# Antibody design against glutamyl-tRNA reductase

Target, glutamyl-tRNA reductase from Lentilactobacillus (possibly a single domain): MFVIYIGLDFKKLPLDIRENFVFSKSELPAANSALNSEKSILENVILSTCNRTEIYAVVDQIHTGQYYLKRFLARWFNVSLKEIEKFGSYSIKTGRDYSFI

Starting antibody Fv, with each chain numbered sequentially: VH: DVQLQESGPSLVKPSQTLSLTCSVTGDSVSSRDWSWIRKFPGNRLEYMGYVDMMGITTYNPSLKSRISITRDTSKNQYYLDLNSVTTEDTATYYCANYNAVYWGQGTLVTVSA VL: DIVLTQSPATLSVTPGNSVSLSCRASQSVKRFLHWYQQKSHESPRLLIKYATILESGIPSRFSGSGSGTDFTLSINSVETEDFGMYFCQQTNSLPLTFGGGTKLEIK

The two are predicted to dock like this:
Amino acid sequence: MFVIYIGLDFKKLPLDIRENFVFSKSELPAANSALNSEKSILENVILSTCNRTEIYAVVDQIHTGQYYLKRFLARWFNVSLKEIEKFGSYSIKTGRDYSFI
Amino acid sequence: DVQLQESGPSLVKPSQTLSLTCSVTGDSVSSRDWSWIRKFPGNRLEYMGYVDMMGITTYNPSLKSRISITRDTSKNQYYLDLNSVTTEDTATYYCANYNAVYWGQGTLVTVSA
Amino acid sequence: DIVLTQSPATLSVTPGNSVSLSCRASQSVKRFLHWYQQKSHESPRLLIKYATILESGIPSRFSGSGSGTDFTLSINSVETEDFGMYFCQQTNSLPLTFGGGTKLEIK
């Protein structure tokens, strides 16, 4: 199992799209549930503030997990996959991390 | 700025293949999941299937042996082929993205001899 | 297949009054239930996603509630532009399915 990450730092986004990637507090339960229902996503947490959105996910396969994480974001925010790939910061951590909520 | 438009014949004979095109503008066909949805007389909606961003298709089992959804990234289009049509396939056909934020205008296809 | 049963089939209302439209699933769809409006000669329009989340650009008089099998679309103070068909859709299980619709009409 692997931990994957995507970060959207709003300081690095054009002003016209900056608000497109914020999860409100009231949306987070639905967003976490929807992401958890994606293929390859075993566990996940979404952290969203006015400055950045961060997602950590435990996945069974790195490339498959990254695809379904990006697909979730594209579907949730109604943006293209190209926009998610352009503006996201991505990293891969080996091993399991259950210290998330 | 994403727009979808259906095109194709408005009349198809029974036993033939219904072939429709969805032209996409304002985004790449490879960047989203795209679907076909139809509305029968009497306002019943049916989700026919979709093609995801990897090109993998998912079809309604009621149509599985007859339906094909394909895409052409160079033309920025995706397609519906429905084989062996009957009068029961008379409907308004819509293209839409998977989460159905963008819809085409719809095209009425009548299946009649 | 998951069957979505919408009720009532037709709802007559005077503008300014509030209404609630029901969608019941044959088995749990969790919160993967979405609401659409379709006016005459128009394409469907997404109103509510994931049972409760208002789509961008949709008036705040629309709201959704429920989870599992019982869902409600509420329209507070119906306006003349709200008349038309309303459909629920589930995305919890394949095949994706729609409800039979509720027609909202002027009384």
């Amino acid at each position: 199992m692997f931990v994957i990450y995507i970060g959207l730092d709003f300081k690095k986004l054009p002003l016209d799209i900056r608000e497109n990637f914020v999860f409100s507090k009231s949306e987070l339960p639905a967003a976490n549930s929807a992401l958890n229902s994606e293929k390859s996503i075993l566990e996940n947490v979404i952290l969203s503030t006015c400055n950045r959105t961060e997602i950590y996910a435990v996945v069974d396969q790195i490339h498959t997990g990254q695809y379904y994480l990006k697909r979730f974001l594209a579907r949730w925010f109604n943006v293209s996959l190209k926009e998610i790939e352009k503006f996201g910061s991505y990293s891969i951590k080996t091993g399991r991390d259950y210290s998330f909520i | 700025d994403v727009q979808l438009q259906e095109s194709g014949p408005s009349l198809v004979k029974p036993s033939q293949t219904l072939s429709l095109t969805c032209s996409v503008t304002g985004d790449s066909v490879s960047s989203r999941d795209w679907s076909w949805i139809r509305k029968f007389p009497g306002n019943r909606l049916e989700y026919m299937g979709y093609v995801d961003m990897m090109g993998i298709t998912t079809y309604n089992p009621s149509l599985k042996s007859r339906i094909s959804i394909t895409r052409d990234t160079s033309k920025n289009q995706y397609y519906l082929d429905l084989n062996s049509v009957t009068t029961e396939d008379t409907a308004t056909y819509y293209c839409a993205n998977y989460n159905a934020v963008y819809w085409g205008q719809g095209t009425l296809v009548t299946v009649s001899a | 297949d998951i069957v979505l049963t919408q009720s009532p089939a037709t709802l007559s209302v005077t503008p300014g009054n509030s209404v609630s439209l029901s969608c019941r699933a044959s088995q749990s769809v969790k919160r993967f239930l979405h609401w659409y409006q379709q006016k005459s000669h128009e394409s469907p329009r997404l109103l509510i996603k994931y049972a409760t989340i208002l789509e961008s650009g949709i008036p705040s008089r629309f709201s959704g509630s429920g989870s599992g099998t019982d869902f409600t679309l509420s329209i507070n103070s119906v306006e003349t532009e709200d008349f038309g068909m309303y459909f629920c859709q589930q995305t919890n299980s394949l095949p994706l399915t729609f409800g039979g619709g509720t027609k909202l009409e002027i009384k």

All structures and binding effects described here, however plausible, are computed predictions rather than measurements.

## CDR-H2 and neighboring loops

Q: With H: and L: marking the antibody's heavy and light chains, and target residues left unprefixed, what do H:M53V and H:M54I do in CDR-H2?

A: The pair is predicted to destabilize the complex. H:M53 lies against Y67, R71 and L81, and H:M54 against Y67. Stiffer, β-branched side chains may fit this helix face less well, but the mutant cannot be placed reliably. The starting design remains the incumbent, the best so far.

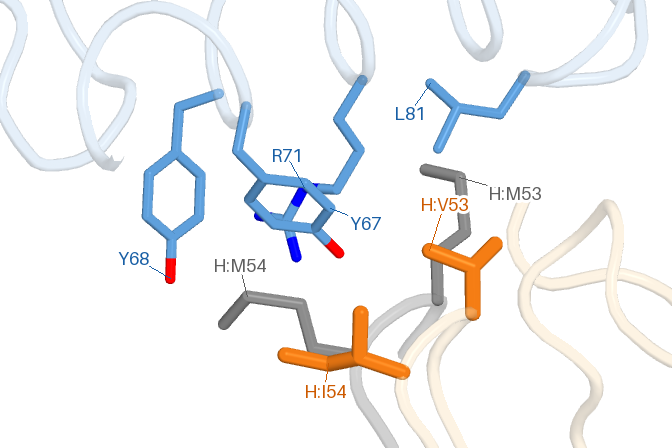
H:M53V and H:M54I near Y67, R71 and L81, with old side chains gray, new ones orange and target residues blue. These views use one predicted model apiece and draw its polar contacts as dashes; some don't hold up in repeat predictions, and the text doesn't count them.

Q: How does a mutant with H:S28Y, H:Y50N, L:R31K and L:Y50G fare?

A: Computed binding drops sharply, with no dependable binding geometry. The original heavy-chain residues only graze the target, whereas L:R31 rests on A30 and L:Y50 covers A34 and W76. Losing that ring to glycine is one possible cause among four.

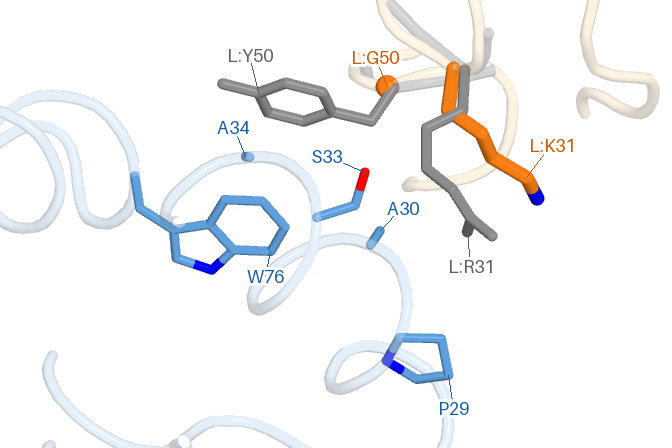
L:R31K and L:Y50G, overlaid on the incumbent's pose, near A30, A34 and W76.

## CDR-H1 and CDR-L1

Q: What follows from H:R32Y alone?

A: The modelled interaction gets weaker. The arginine hydrogen-bonds to N78 and lies along V79 and S80 in a target loop. Tyrosine may not reproduce that fit, though the mutant's position is too uncertain to tell.

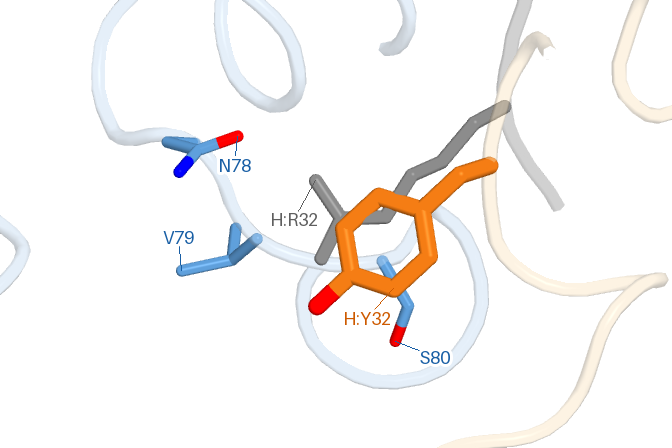
H:R32Y beside N78, V79 and S80.

Q: And H:D33E, at the next position?

A: The modelled interface improves greatly, making this the incumbent. Glutamate keeps the aspartate's salt bridge with R75 and adds packing against R71. Its extra methylene probably lets the negative charge reach this arginine-bearing helix more comfortably.

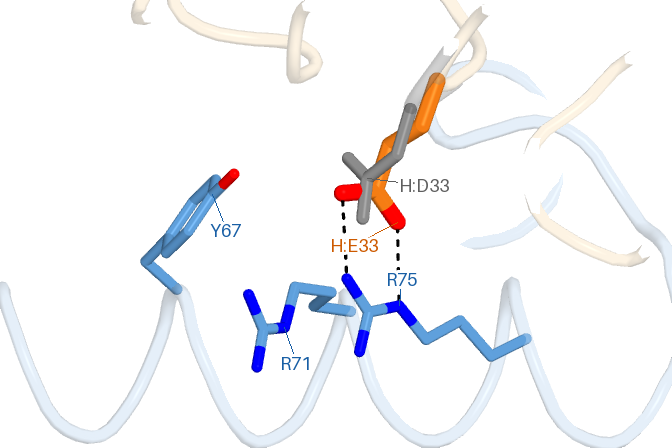
H:D33E with Y67, R71 and R75.

Q: What happens when H:R32W is combined with L:R31Y?

A: Computed binding goes up, and both replacements are carried forward. H:W32 gives up the arginine's hydrogen bonds to N78 but spreads across N78, V79 and S80. L:Y31 extends contact from A30 to P29 and S33, small residues that a flat ring can cover. H:N99 gains a hydrogen bond to N78, while H:Y102 loses its packing there. Neither replacement can be credited alone, and tyrosine's earlier showing at H:32 cautions against assuming that any ring will do.

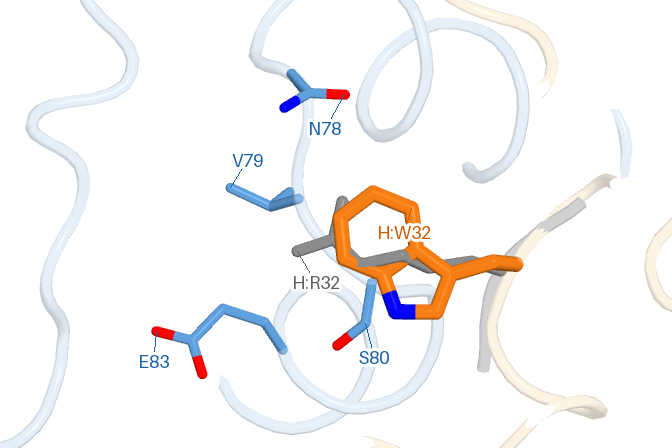
H:R32W alongside N78, V79, S80 and E83.

## The periphery and CDR-H3

Q: Does H:I56D, in CDR-H2, make a difference?

A: Computed binding is essentially unchanged, so the incumbent stays. Neither side chain keeps in touch with the target, leaving the new charge without a partner there.

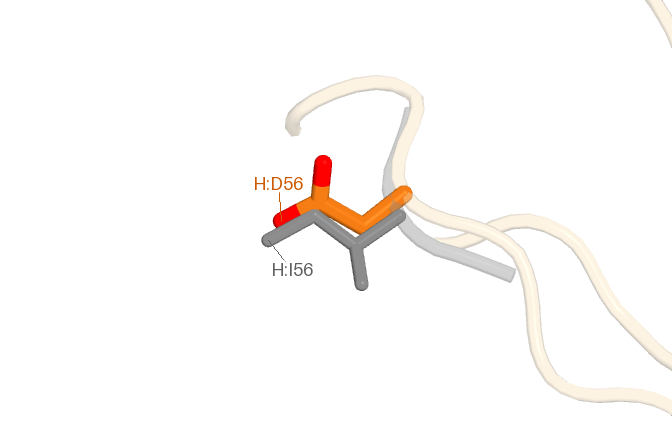
H:I56D, with no target residue close enough to show.

Q: What about H:D27R in CDR-H1 with H:Y102R in CDR-H3?

A: The calculation disfavors them. H:R27 turns a glancing contact with S80 into packing and forms a salt bridge with E83, while H:R102 loses the tyrosine's faint contact with N78. Hydrogen bonds appear at V79 and S37, but H:E33 leaves R71, H:M53 leaves Y67, and L:K49 releases the W76 backbone. Gains at the edge apparently fail to repay these losses.

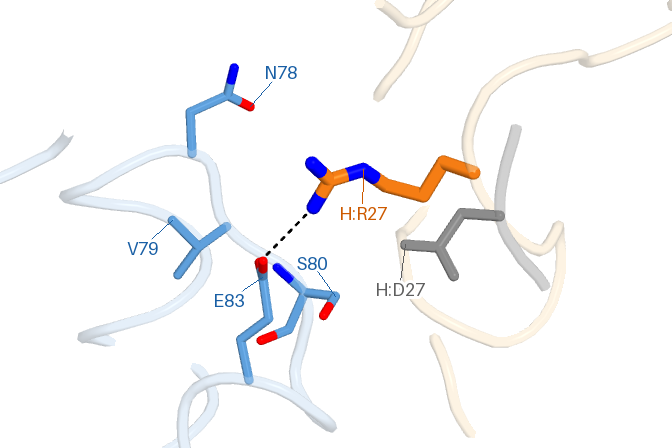
H:D27R near N78, V79, S80 and E83.

Q: How do H:Y50Q, H:N99Y, H:V101Q and L:Y31W perform together?

A: The modelled interface deteriorates. H:Y99 still lies against R75 and N78 but lacks the asparagine's hydrogen bonds to both, and H:Q101 only brushes N78, where valine packed. H:Q50 stays marginal, and L:W31 covers the same residues as tyrosine. A poorer grip around N78 may outweigh the new bonds from H:D52 to Y67 and R71.

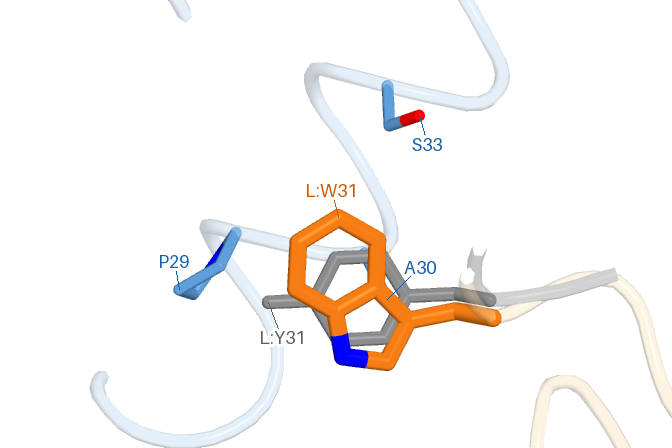
L:Y31W over P29, A30 and S33.

Q: What is the effect of H:D27S, H:Y98M, H:N99L and L:Y50G?

A: They are predicted to destabilize the complex severely, and no trustworthy arrangement emerges. H:D27 is peripheral, but the other replacements remove a ring from R75, a side chain that hydrogen-bonds to N78 and the R75 backbone, and a ring from W76. Both mutants containing L:Y50G fare very poorly, which is suggestive without isolating it.

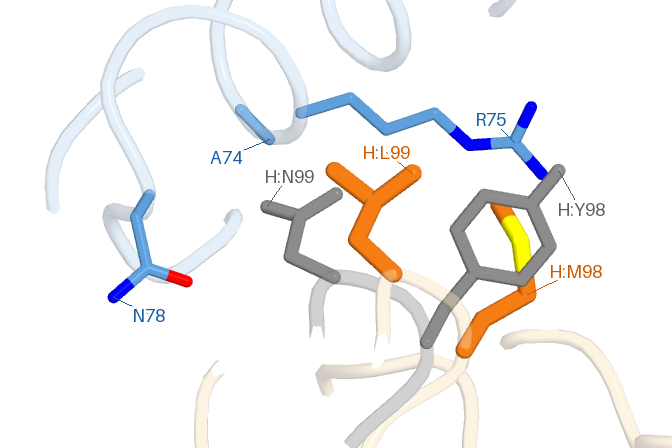
H:N99L and H:Y98M, superposed on the incumbent's pose, near A74, R75 and N78.

## CDR-L2 and the target's helices

Q: Does L:I53V matter?

A: The modelled interaction holds steady, and isoleucine stays. Valine touches E27 and W76 just as isoleucine does, so the extra carbon seems dispensable.

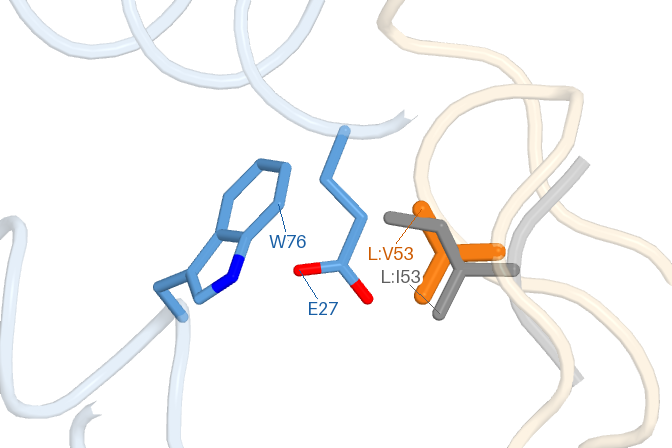
L:I53V next to E27 and W76.

Q: Where do H:S31G, H:M53F, H:N99T and L:L94E lead?

A: This mutant is favored by the calculation and becomes the incumbent. H:G31 keeps the backbone hydrogen bond with L81 and adds one to S80, perhaps because glycine lets the loop settle closer. H:F53 adds A74 to the Y67, R71 and L81 patch, a largely nonpolar surface suited to a ring. H:T99 retains packing on R75 and the N78 hydrogen bond, losing the bond to the R75 backbone. Position L:94 remains out of contact.

Elsewhere, H:S28 and H:S30 now hydrogen-bond to K82, and L:K30 to S37, while H:E33 stops packing against R71. The gain belongs to the four replacements as a group.

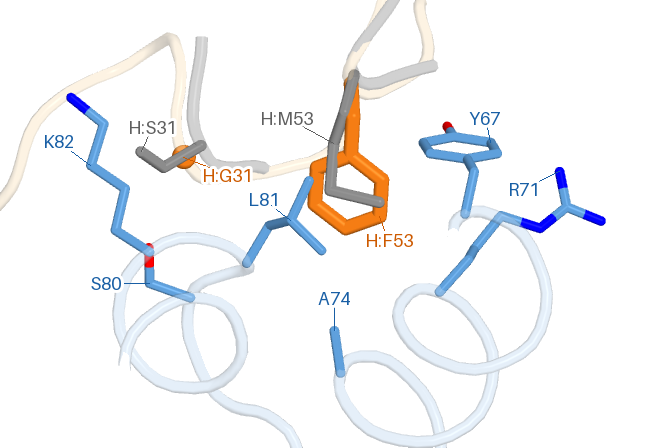
H:M53F and H:S31G among Y67, R71, A74, S80, L81 and K82.

Q: What do L:Y50V and L:I53H do in CDR-L2?

A: Computed binding goes down. L:V50 still touches W76 and picks up A30, while L:H53 gains a hydrogen bond to E27 but abandons W76. Thinner coverage of the tryptophan may be responsible, along with hydrogen bonds lost at S37, S80 and K82.

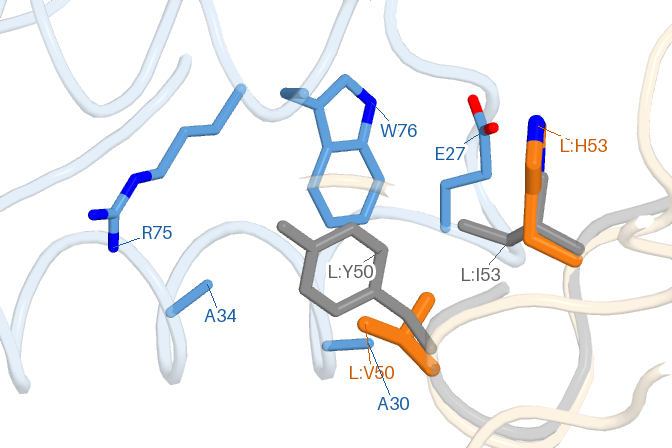
L:Y50V and L:I53H near E27, A30, A34 and W76.

Q: How does pairing H:D52Y with L:K30V turn out?

A: The modelled interaction gets much weaker. Valine cannot make the lysine's hydrogen bond to S37, L:K49 loses its bond to W76, and packing on S33 passes from L:Y31 to L:F32. H:Y52 skims R71 and R75, whereas aspartate skimmed Y67. Removing a negative charge near those arginines could hurt, but the contacts do not fully explain so large a drop.

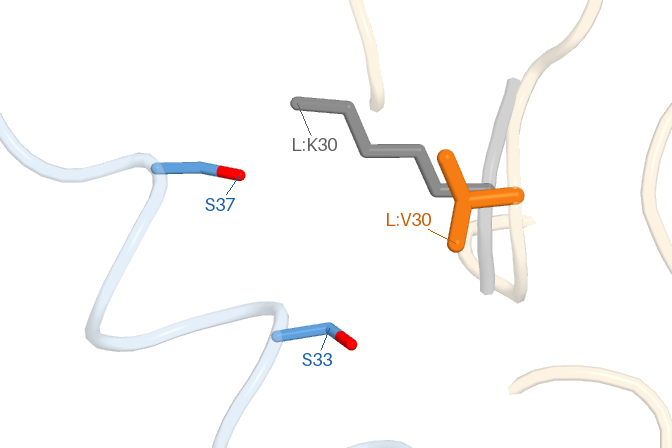
L:K30V beside S33 and S37.

Q: What does L:Y50H do by itself?

A: The calculation shows no real preference, and tyrosine is retained. Histidine also rests against W76, so a smaller ring appears sufficient. The L:K49 hydrogen bond to the W76 backbone disappears at no evident cost.

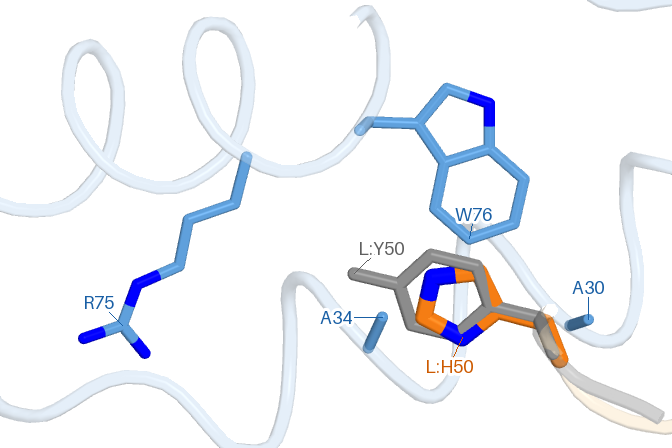
L:Y50H with A30, A34, R75 and W76.

Q: Consider H:Y50N, H:D52N, H:F53Y and L:F32K: what results?

A: The modelled interface deteriorates. H:Y53 misses A74, and neighboring H:M54 comes off Y67. L:K32 keeps contact with A34 and hydrogen-bonds to S37 instead of packing on it, but L:K30 loses its own bond there, as does H:G31 at S80. The two asparagines replace residues with little direct contact. Added polarity on the packing surfaces may contribute, though no single cause is isolated.

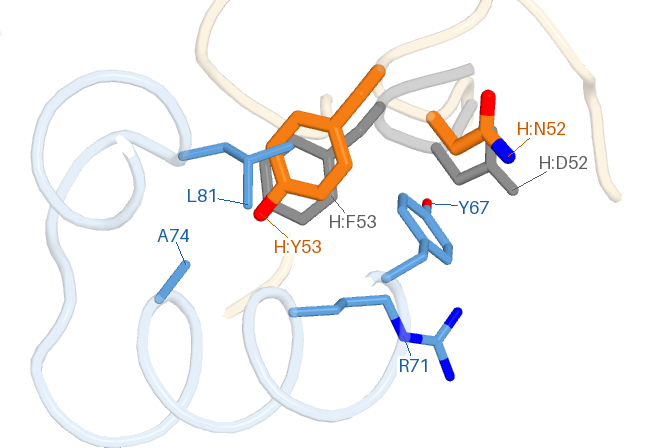
H:F53Y and H:D52N near Y67, R71, A74 and L81.

## The heavy-chain loops from N78 to Y67

Q: What comes of H:V101L in CDR-H3?

A: Computed binding stays about level, so valine remains. Either aliphatic side chain leans on N78, and leucine finds no additional partner.

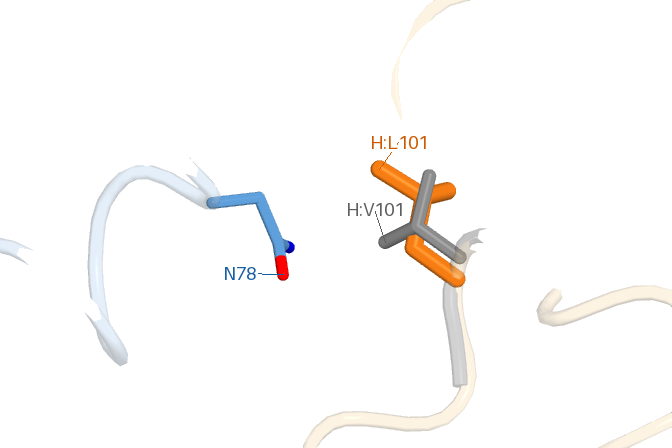
H:V101L against N78.

Q: And H:D27S together with H:Y50L?

A: The predicted stability of the complex hardly moves, and neither is adopted. Before and after, these positions only graze S80 and R75, respectively. The L:K49 bond to W76 again lapses without apparent penalty.

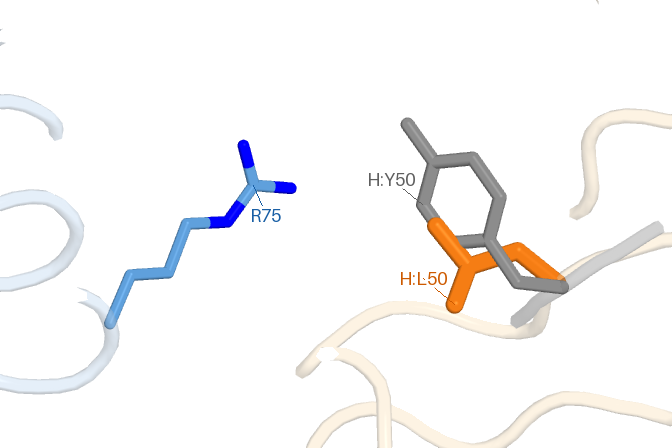
H:Y50L near R75.

Q: How does the calculation treat H:S30I with H:F53P?

A: It finds them roughly neutral, leaving the incumbent in place. Proline keeps only L81 of the phenylalanine's four partners. Isoleucine cannot hydrogen-bond to K82, and the bonds from H:S28 to K82 and L:K49 to W76 also go. A salt bridge appears between H:D1 and R18, but the contacts do not clearly explain why so much loss is tolerated.

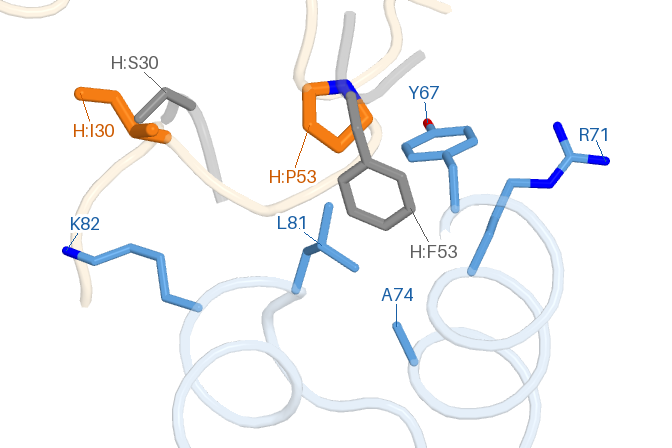
H:F53P and H:S30I with Y67, R71, A74, L81 and K82.

## What the target wants from a binder

The best design carries H:S31G, H:R32W, H:D33E, H:M53F, H:N99T, L:R31Y and L:L94E. It is predicted to bind far better than the starting antibody, through a confidently modelled interface.

Its sequence: VH: DVQLQESGPSLVKPSQTLSLTCSVTGDSVSGWEWSWIRKFPGNRLEYMGYVDFMGITTYNPSLKSRISITRDTSKNQYYLDLNSVTTEDTATYYCANYTAVYWGQGTLVTVSA VL: DIVLTQSPATLSVTPGNSVSLSCRASQSVKYFLHWYQQKSHESPRLLIKYATILESGIPSRFSGSGSGTDFTLSINSVETEDFGMYFCQQTNSEPLTFGGGTKLEIK

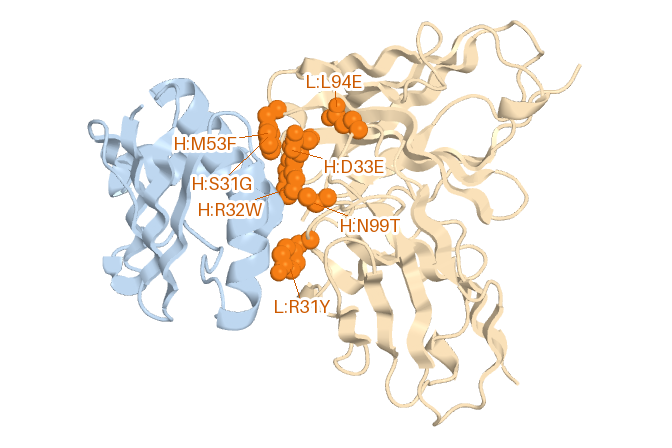
The whole complex, with the target pale blue, the antibody pale orange and side chains that differ from the start shown as orange spheres.

The predictions most clearly favor glutamate at H:33, paired with R75, the only gain traced to a single replacement. Around R75 and the N78 to L81 stretch, they favor designs with glycine at H:31, tryptophan at H:32, tyrosine at H:98, a small hydrogen-bonding residue at H:99 and an aliphatic one at H:101. Phenylalanine at H:53 and methionine at H:54 cover the Y67 face, although the proline mutant suggests that full coverage is not essential.

On the light chain, the favored pattern is rings at L:31 and L:32 over the helix from P29 to S37, with a ring at L:50 and an aliphatic residue at L:53 against W76.

The calculations argue against tyrosine at H:32. With less certainty, because the replacements came in groups, they also disfavor glycine at L:50, tyrosine or leucine at H:99, the H:M53V and H:M54I pair, and especially H:D52Y with L:K30V. A new salt bridge or hydrogen bond at the edge is not expected to help when existing packing is lost along with it.